# A nanobody interface with a TlpA family disulfide reductase

The starting design was a 118-residue nanobody (VHH) for which no reliable placement was found on its target, a bacterial TlpA family protein disulfide reductase. Nothing was measured: all structures and outcomes here were computed.

Target: MRPMKKILALALVTFALSGTPAQKRSSLFQLPALDGRTVDLTRYRGQVVVLSFGATWCPPCREELPVLQRVADQYAGRPVAFFWVSIDDPEVSNDQLRQFVSRLGVRLPVLRDPEARILQEFKTEGVPALLILDRQGAPIGPPHVGFADPESYVNELTKTLEAMLKP

Starting design: QVQLQESGGGLVQAGGSLRLSCAASGSTHSLLIPGWYRQAPGKEREFVAAITNYFFKVYADSVKGRFTISRDNAKNTVYLQMNSLKPEDTAVYYCAVIPGPNSEYRYWGQGTQVTVSS

The predicted pose of the binder on its target:
């Protein structure tokens, strides 16, 4: 998909009214980071992308985050990128989100999706929710919703990641 | 501030259904996220469900697929539809609202008893 830069700009102008699946999906995965820049999650080709969706007011999300950080630490230096995507209302400031993850000992990059556009596209109604993109930037399935306990979470996520990292 | 009144609890046989209501009065804001907690005897209070300003719903794993949260903004009321009830669902159910992102649930109702008989 290397020639996409010109085609994406032209396609947004040309296909804004028609909306192709590829254009719609590319726009869907462009999310603001806490520093104000836009992160394009489709540019992580060659890496597995782990997106955990949650909110500061969500108790199971707060329980999940430190466990997710432990998995991220286990995959340091491997081709896996981890992000936390906050669905918090826009009135929650970026500084409040920074403080929230810091208090949990979480260092993952934080992105914002206050309308939960990604989860709604997958018809997913709950958080915490885990969405995994393969090395080609394609979702491997619908988001997994819930957090039961640390051991099963780590085991299932690790099993999935090892399967995807096989040559 | 905000006053919450739960209703709809009662005694029901396993496999049955109940619908809880939580009527809110007083000032509410876009940052006020209504939800449900429950507390069984001898256990800690646990999260059940919440609903966002964008009608996005959050459920505890133990109730996912059986419980449905909804809101009626005209009546300033939040509902919890509880289907396929189990004896393990027996608890006092509390409606709650949070005032902001770093806050615990600050406004609690008095609770309504739900008892599921085997």
């Amino acid at each position: 998909m290397r020639p996409m830069k010109k085609i994406l700009a032209l396609a947004l102008v040309t296909f804004a009214l028609s909306g192709t699946p590829a254009q719609k999906r590319s726009s869907l995965f462009q999310l603001p980071a806490l520093d104000g820049r836009t992160v394009d999650l489709t540019r992580y080709r060659g890496q597995v992308v782990v997106l955990s969706f949650g909110a500061t007011w969500c108790p199971p999300c707060r329980e999940e985050l430190p466990v997710l950080q432990r998995v991220a630490d286990q995959y340091a230096g491997r081709p896996v990128a981890f992000f936390w995507v906050s669905i918090d209302d826009p009135e929650v400031s970026n500084d409040q989100l920074r403080q929230f993850v810091s208090r949990l000992g979480v260092r993952l990059p934080v992105l914002r999706d206050p309308e939960a556009r990604i989860l709604q596209e997958f018809k997913t109604e709950g958080v915490p929710a885990l969405l995994i993109l393969d090395r080609q930037g394609a979702p491997i399935g619908p988001p997994h919703v819930g957090f039961a306990d640390p051991e099963s979470y780590v085991n299932e996520l690790t099993k999935t990641l090892e399967a995807m990292l096989k040559p | 501030q905000v006053q919450l009144q739960e209703s709809g609890g009662g005694l029901v046989q396993a496999g049955g259904s109940l619908r809880l209501s939580c009527a809110a009065s007083g000032s509410t804001h876009s940052l006020l996220i209504p939800g449900w907690y429950r507390q069984a005897p001898g256990k800690e209070r646990e999260f059940v469900a919440a609903i966002t300003n964008y009608f996005f719903k959050v459920y505890a794993d133990s109730v996912k697929g059986r419980f449905t949260i909804s809101r009626d903004n005209a009546k300033n009321t939040v509902y919890l539809q509880m289907n396929s009830l189990k004896p393990e669902d027996t608890a006092v159910y509390y409606c709650a609202v949070i005032p902001g992102p770093n806050s615990e649930y600050r406004y609690w109702g008095q609770g309504t008893q739900v008892t599921v008989s085997s």

Each step edited the template, meaning the best design so far, and was compared with it. Numbering runs sequentially along each chain rather than by an antibody scheme, and residues are the binder's unless labelled as the target's.

## Across the three CDR loops

Step 1 made A50F, Y54F and F56S in CDR2, where the unplaced template had no contacts to assign. The variant ranked worse. It too lacked a dependable pose, so no structural reason could be given.

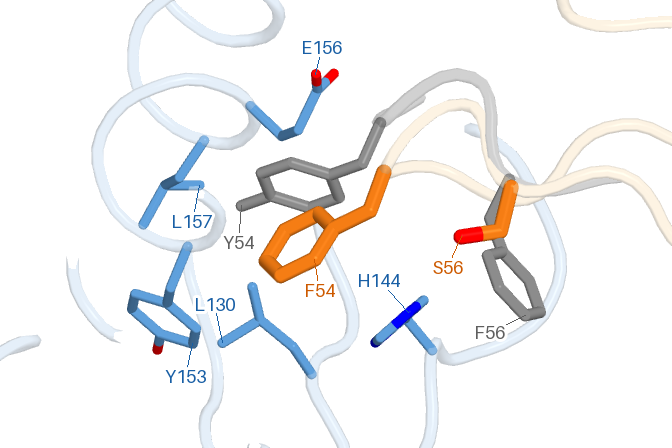
Y54F and F56S near target L130, H144 and Y153, with the old binder laid onto the new pose; in close-ups, old side chains are gray, new ones orange and target residues blue. In every panel, a dashed line is a polar contact in that particular model; only those that persist from model to model count as bonds in the text.

Step 2 replaced two small polar residues, neither with a known partner, through S30Y in CDR1 and T52M in CDR2. The result was a predicted loss, and the larger side chains did not settle the placement.

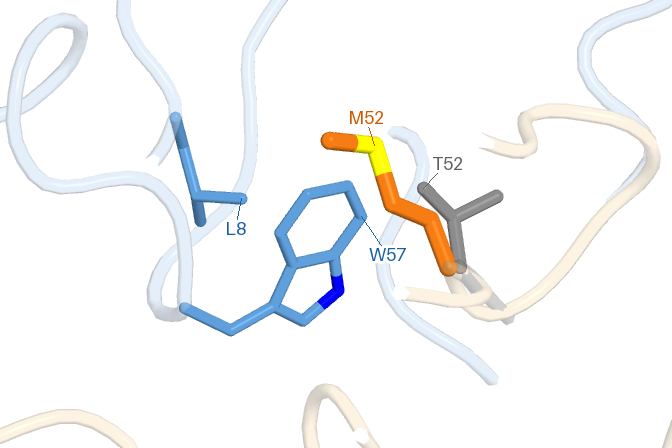
T52M near target L8 and W57, with the old binder laid onto the new pose.

Step 3 combined F56Y, V58F and Y59L in CDR2 with N102T in CDR3, again at positions without defined contacts. This design ranked lower and remained unplaced.

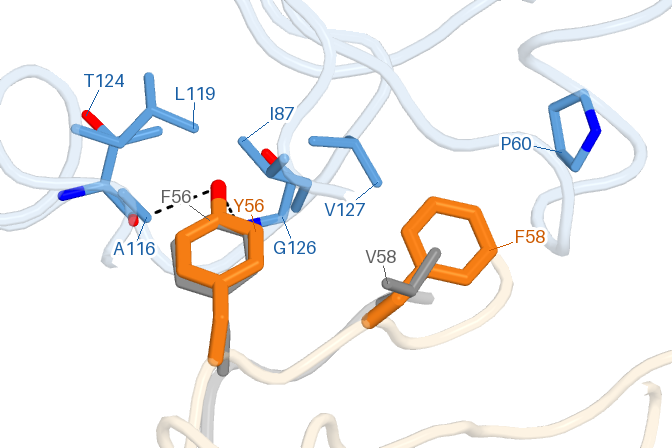
F56Y and V58F near target P60, I87 and V127.

Step 4 spread L31Y, Y54M, P101F and N102Q over all three loops, where contacts were still unknown. Another predicted loss followed, with no trustworthy interface to explain it.

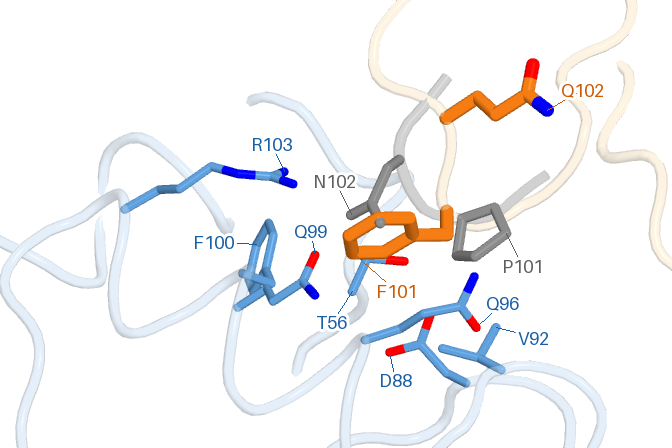
P101F and N102Q near target V92, Q96 and F100.

## CDR2 and the neighbouring loops

Step 5 paired V58L in CDR2 with I98T in CDR3, neither of which had an established partner. It ranked worse and its pose was uncertain, so the starting design remained the template.

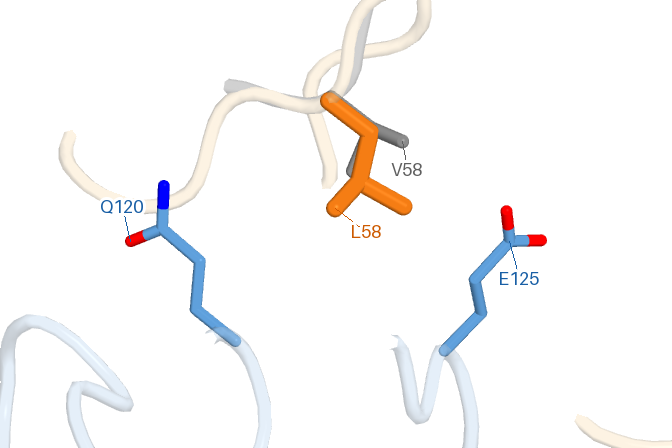
V58L near target Q120 and E125, with the old binder laid onto the new pose.

Step 6 made the single edit F56I, at a CDR2 position with no assignable contacts. The design ranked far better and became the template. The nanobody now had a defined pose, with I56 nestled against target I87, A116, L119, E125, G126 and V127. This largely nonpolar pocket probably suited a compact, branched side chain better than a broad aromatic ring.

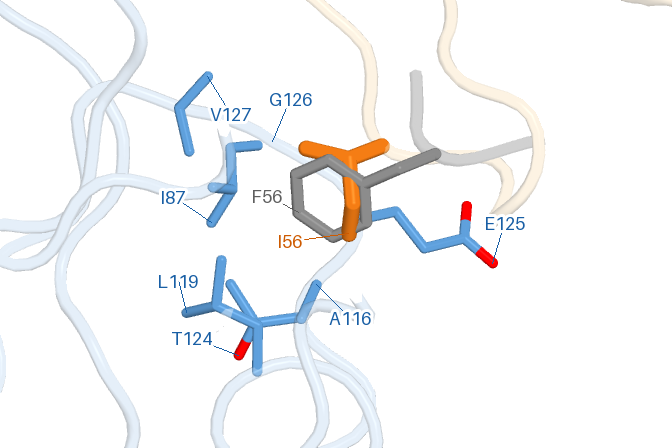
F56I among target I87, A116, L119 and V127.

Step 7 introduced L32F and I33F in CDR1, where L32 had grazed target D89 and I33 had rested on target W57. The predicted loss was large. F32 had no stable partner, F33 only brushed target W57, and P99 lost its contact with that tryptophan. The added bulk may have disturbed the packing around it, although the two edits could not be separated.

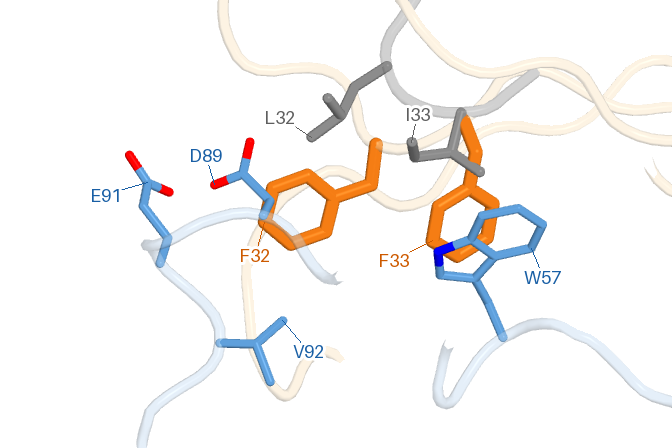
I33F and L32F near target W57, D89 and E91.

Step 8 made Y54W and I56R in CDR2. Y54 had lain against target E115, while I56 filled the pocket. The variant ranked far worse, and its pose was no longer reliable. Burying a long, charged arginine among nonpolar residues was a likely cause, though W54 may have contributed.

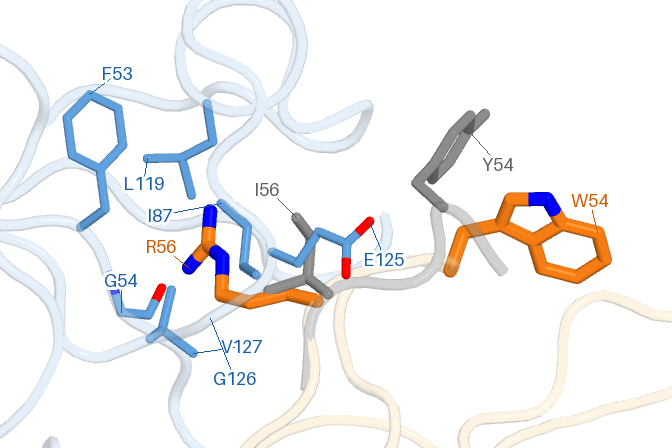
I56R and Y54W near target I87, L119 and V127, with the variant laid onto the earlier pose.

Step 9 combined V58A with N102D. V58 had touched target W57, C58 and P60, and N102 had hydrogen-bonded to target R103. A large predicted gain made this the new template. A58 kept target W57 and C58, D102 had no steady partner, and I98 took over from P99 against target W57. S103 lost its hydrogen bonds to target R62 and the target T56 backbone. The smaller alanine may have let CDR2 seat more comfortably, but the contacts did not clearly explain the gain, and neither edit was isolated.

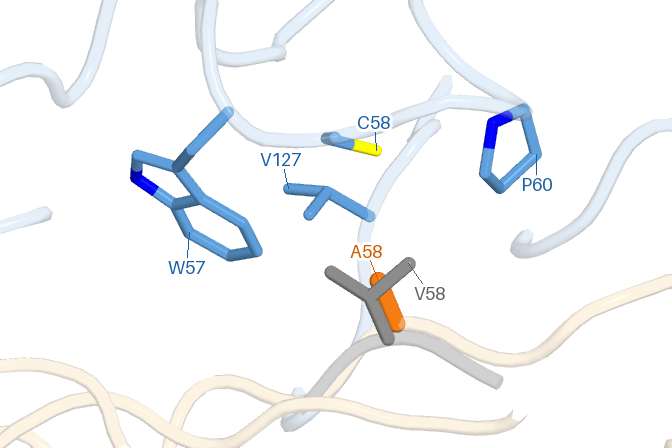
V58A beside target W57, C58, P60 and V127.

Step 10 made K57F in CDR2 and P101D in CDR3. K57 had formed backbone-to-backbone hydrogen bonds with target E125 and V127, plus a salt bridge to target E125, and P101 had leaned on target E91. The pair ranked far below the template. F57 kept the backbone bonds but traded the salt bridge for packing against target E125 and G126. D101 placed a negative charge near target E91, making repulsion a plausible contributor.

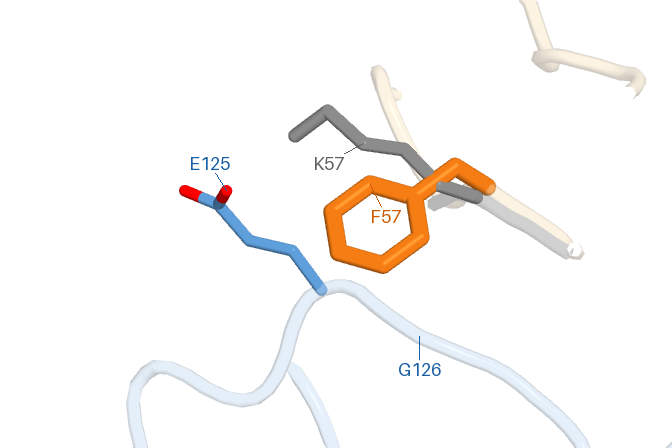
K57F beside target E125 and G126.

Step 11 introduced A58N and S103P, where A58 had sat against target W57 and C58, and S103 had lightly touched target T56 and W57. A large predicted loss resulted, and the placement became uncertain. Asparagine may have been too large or polar for its site, or proline may have distorted CDR3.

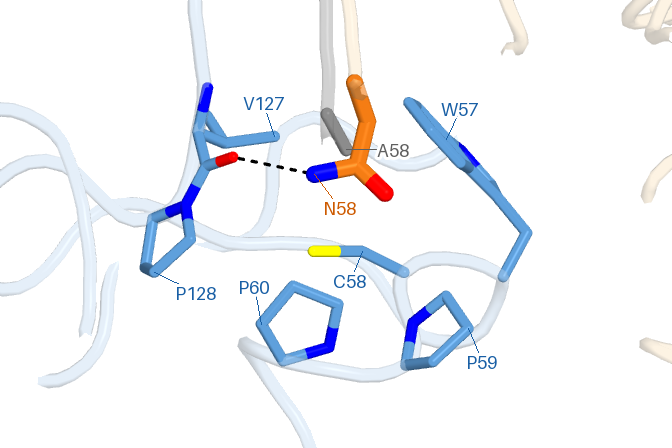
A58N near target W57, C58, P59 and P60.

## The pocket and its surroundings

Step 12 made N53R and Y54L in CDR2, with S103I and E104D in CDR3. N53 and E104 had lacked steady partners, and S103 had skimmed target T56 and W57. Y54 had touched target E115 and made a backbone hydrogen bond to target Q120. The variant ranked better and was carried forward. R53 formed a salt bridge with target D89, L54 retained only target E115, and I103 packed against target T56 and W57. D104 stayed free, and I98 slipped off target W57. Charge pairing and the firmer contact at 103 were both plausible sources of the gain.

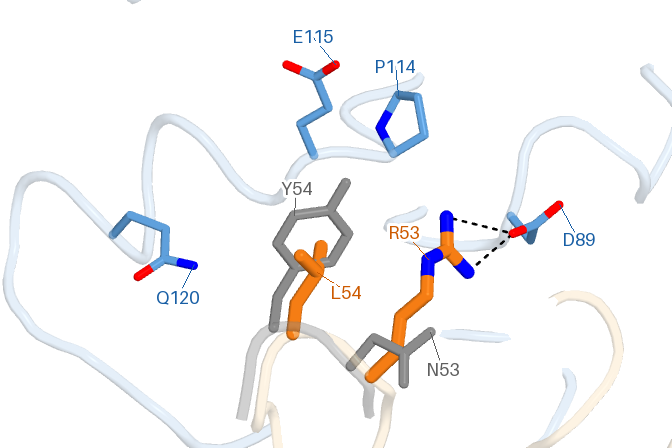
Y54L and N53R near target D89, P114, E115 and Q120.

Step 13 made K57T alone, replacing the lysine that held the backbone bonds and the salt bridge to target E125. The ranking was essentially unchanged, and the template was kept. T57 preserved the backbone pairing with target E125 and V127 and added a hydrogen bond to the target E125 backbone. The salt bridge thus appeared replaceable, which suggested that its removal alone had not caused the loss in step 10.

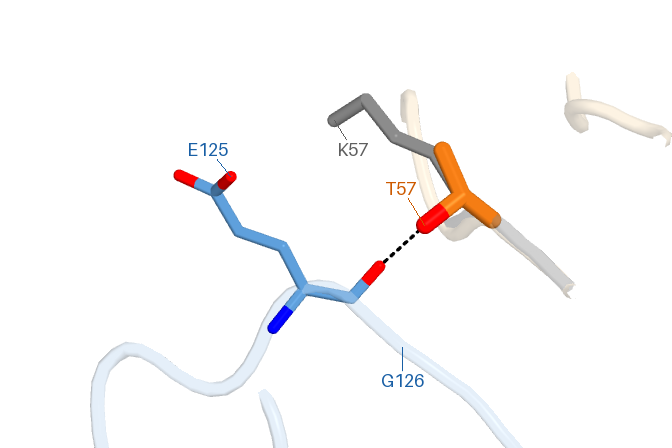
K57T beside target E125 and G126.

Step 14 combined F55K, I56L, Y59L and I103N. F55 and Y59 had only grazed target E125 and P60, respectively, while I56 occupied the pocket and I103 lay on target T56 and W57. This design ranked worse. K55 and L59 remained marginal, L56 reached only target I87 and E125, and N103 merely brushed target T56, W57 and R62. Thinner packing at 56 and 103 was the likely reason, hinting that the pocket selected for shape as well as hydrophobicity.

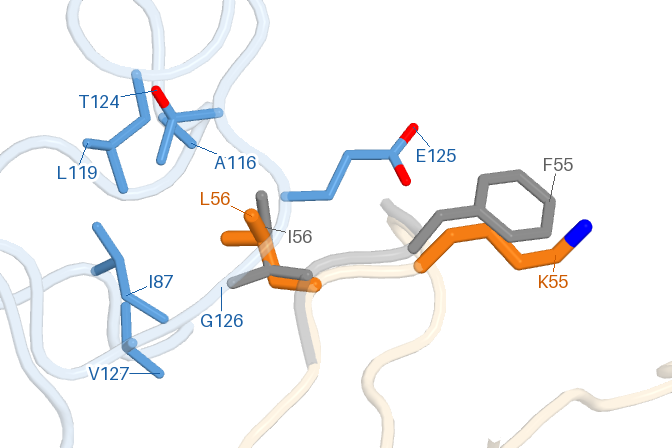
I56L and F55K near target I87, A116, E125 and V127.

Step 15 made T52L, L54I, F55A and Y59H, all in CDR2. T52 had rested on target W57 and L54 on target E115, while F55 and Y59 made their glancing contacts. The ranking held about level, so the template stayed. Each new residue kept its predecessor's partner, L31 gained target D89, and I56 lost target G126. These four positions seemed tolerant, although opposing effects could have cancelled.

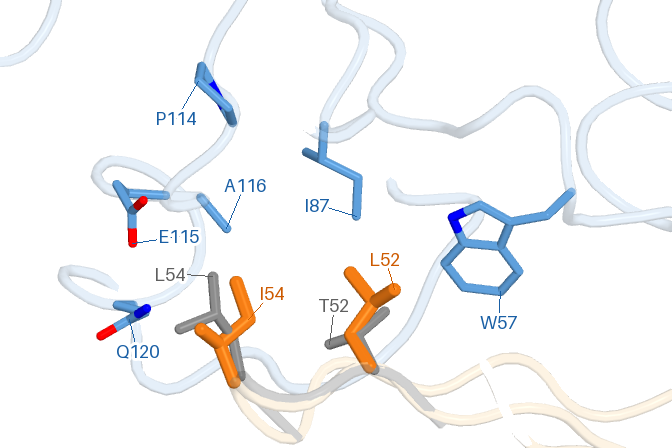
L54I and T52L near target W57, P114 and E115.

Step 16 introduced L32Y, T52N and G100N, one in each loop. Only T52 had held a steady contact, with target W57. The result was a predicted gain, and the edits were kept. Y32 lay against target D89, N52 retained target W57, and N100 had no lasting partner. R53 and P101 also came to pack against target D89, and I98 returned to target W57. Contacts were lost between A58 and target W57, P101 and target V92, and I103 and target T56. Closer packing around target D89 may have outweighed these losses, but no edit could be credited alone.

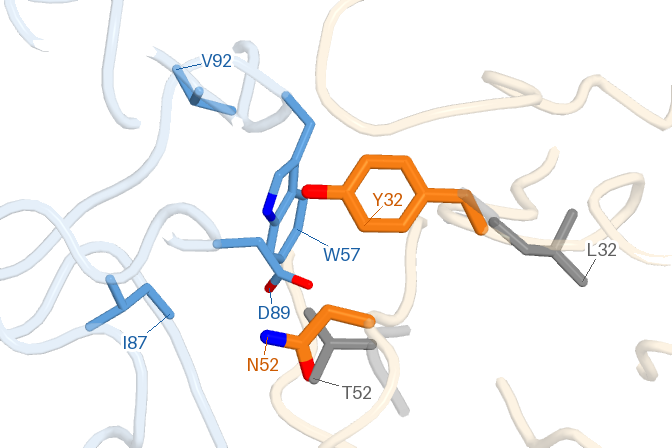
T52N and L32Y near target W57, I87, D89 and V92.

## The interface as a whole

The design from step 16 was the best overall. It ranked far better than the start and had a confidently predicted interface, carrying L32Y, T52N, N53R, Y54L, F56I, V58A, G100N, N102D, S103I and E104D.

Final design: QVQLQESGGGLVQAGGSLRLSCAASGSTHSLYIPGWYRQAPGKEREFVAAINRLFIKAYADSVKGRFTISRDNAKNTVYLQMNSLKPEDTAVYYCAVIPNPDIDYRYWGQGTQVTVSS

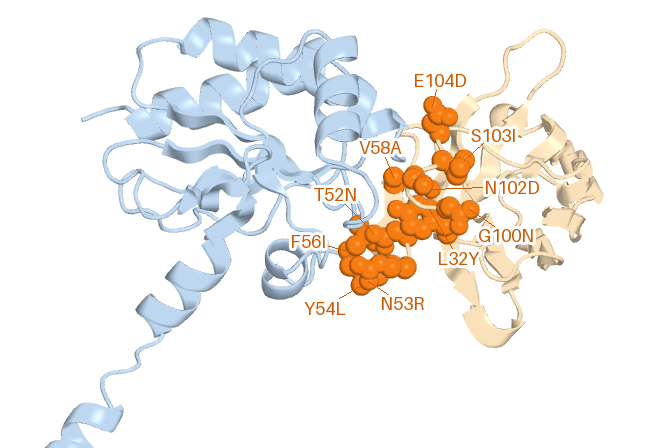
The final complex, with the target pale blue, the binder pale orange and side chains that differ from the start as orange spheres.

The predictions favored a CDR2-centred interface, anchored by isoleucine at 56 against target I87, A116 and E125 to V127. This was the only gain traced to a single edit. Position 57 paired its backbone with target E125 and V127 and accepted lysine or threonine, while a small alanine at 58 suited target C58.

Target W57 was surrounded by I33, A50, N52 and I98. The acidic patch of target D89, E91 and E115 appeared to suit arginine at 53, which formed salt bridges with target D89 and E115, supported by packing from Y32, L54 and P101. The framework also took part, with F47 on target P59 and P60, D61 on target A148, and K64 hydrogen-bonded to the target V145 backbone.

The predictions argued against phenylalanine at 56 and, less firmly because the edits came in groups, against other replacements for that isoleucine, larger residues at 58, paired phenylalanines at 32 and 33, and a negative charge at 101 beside target E91.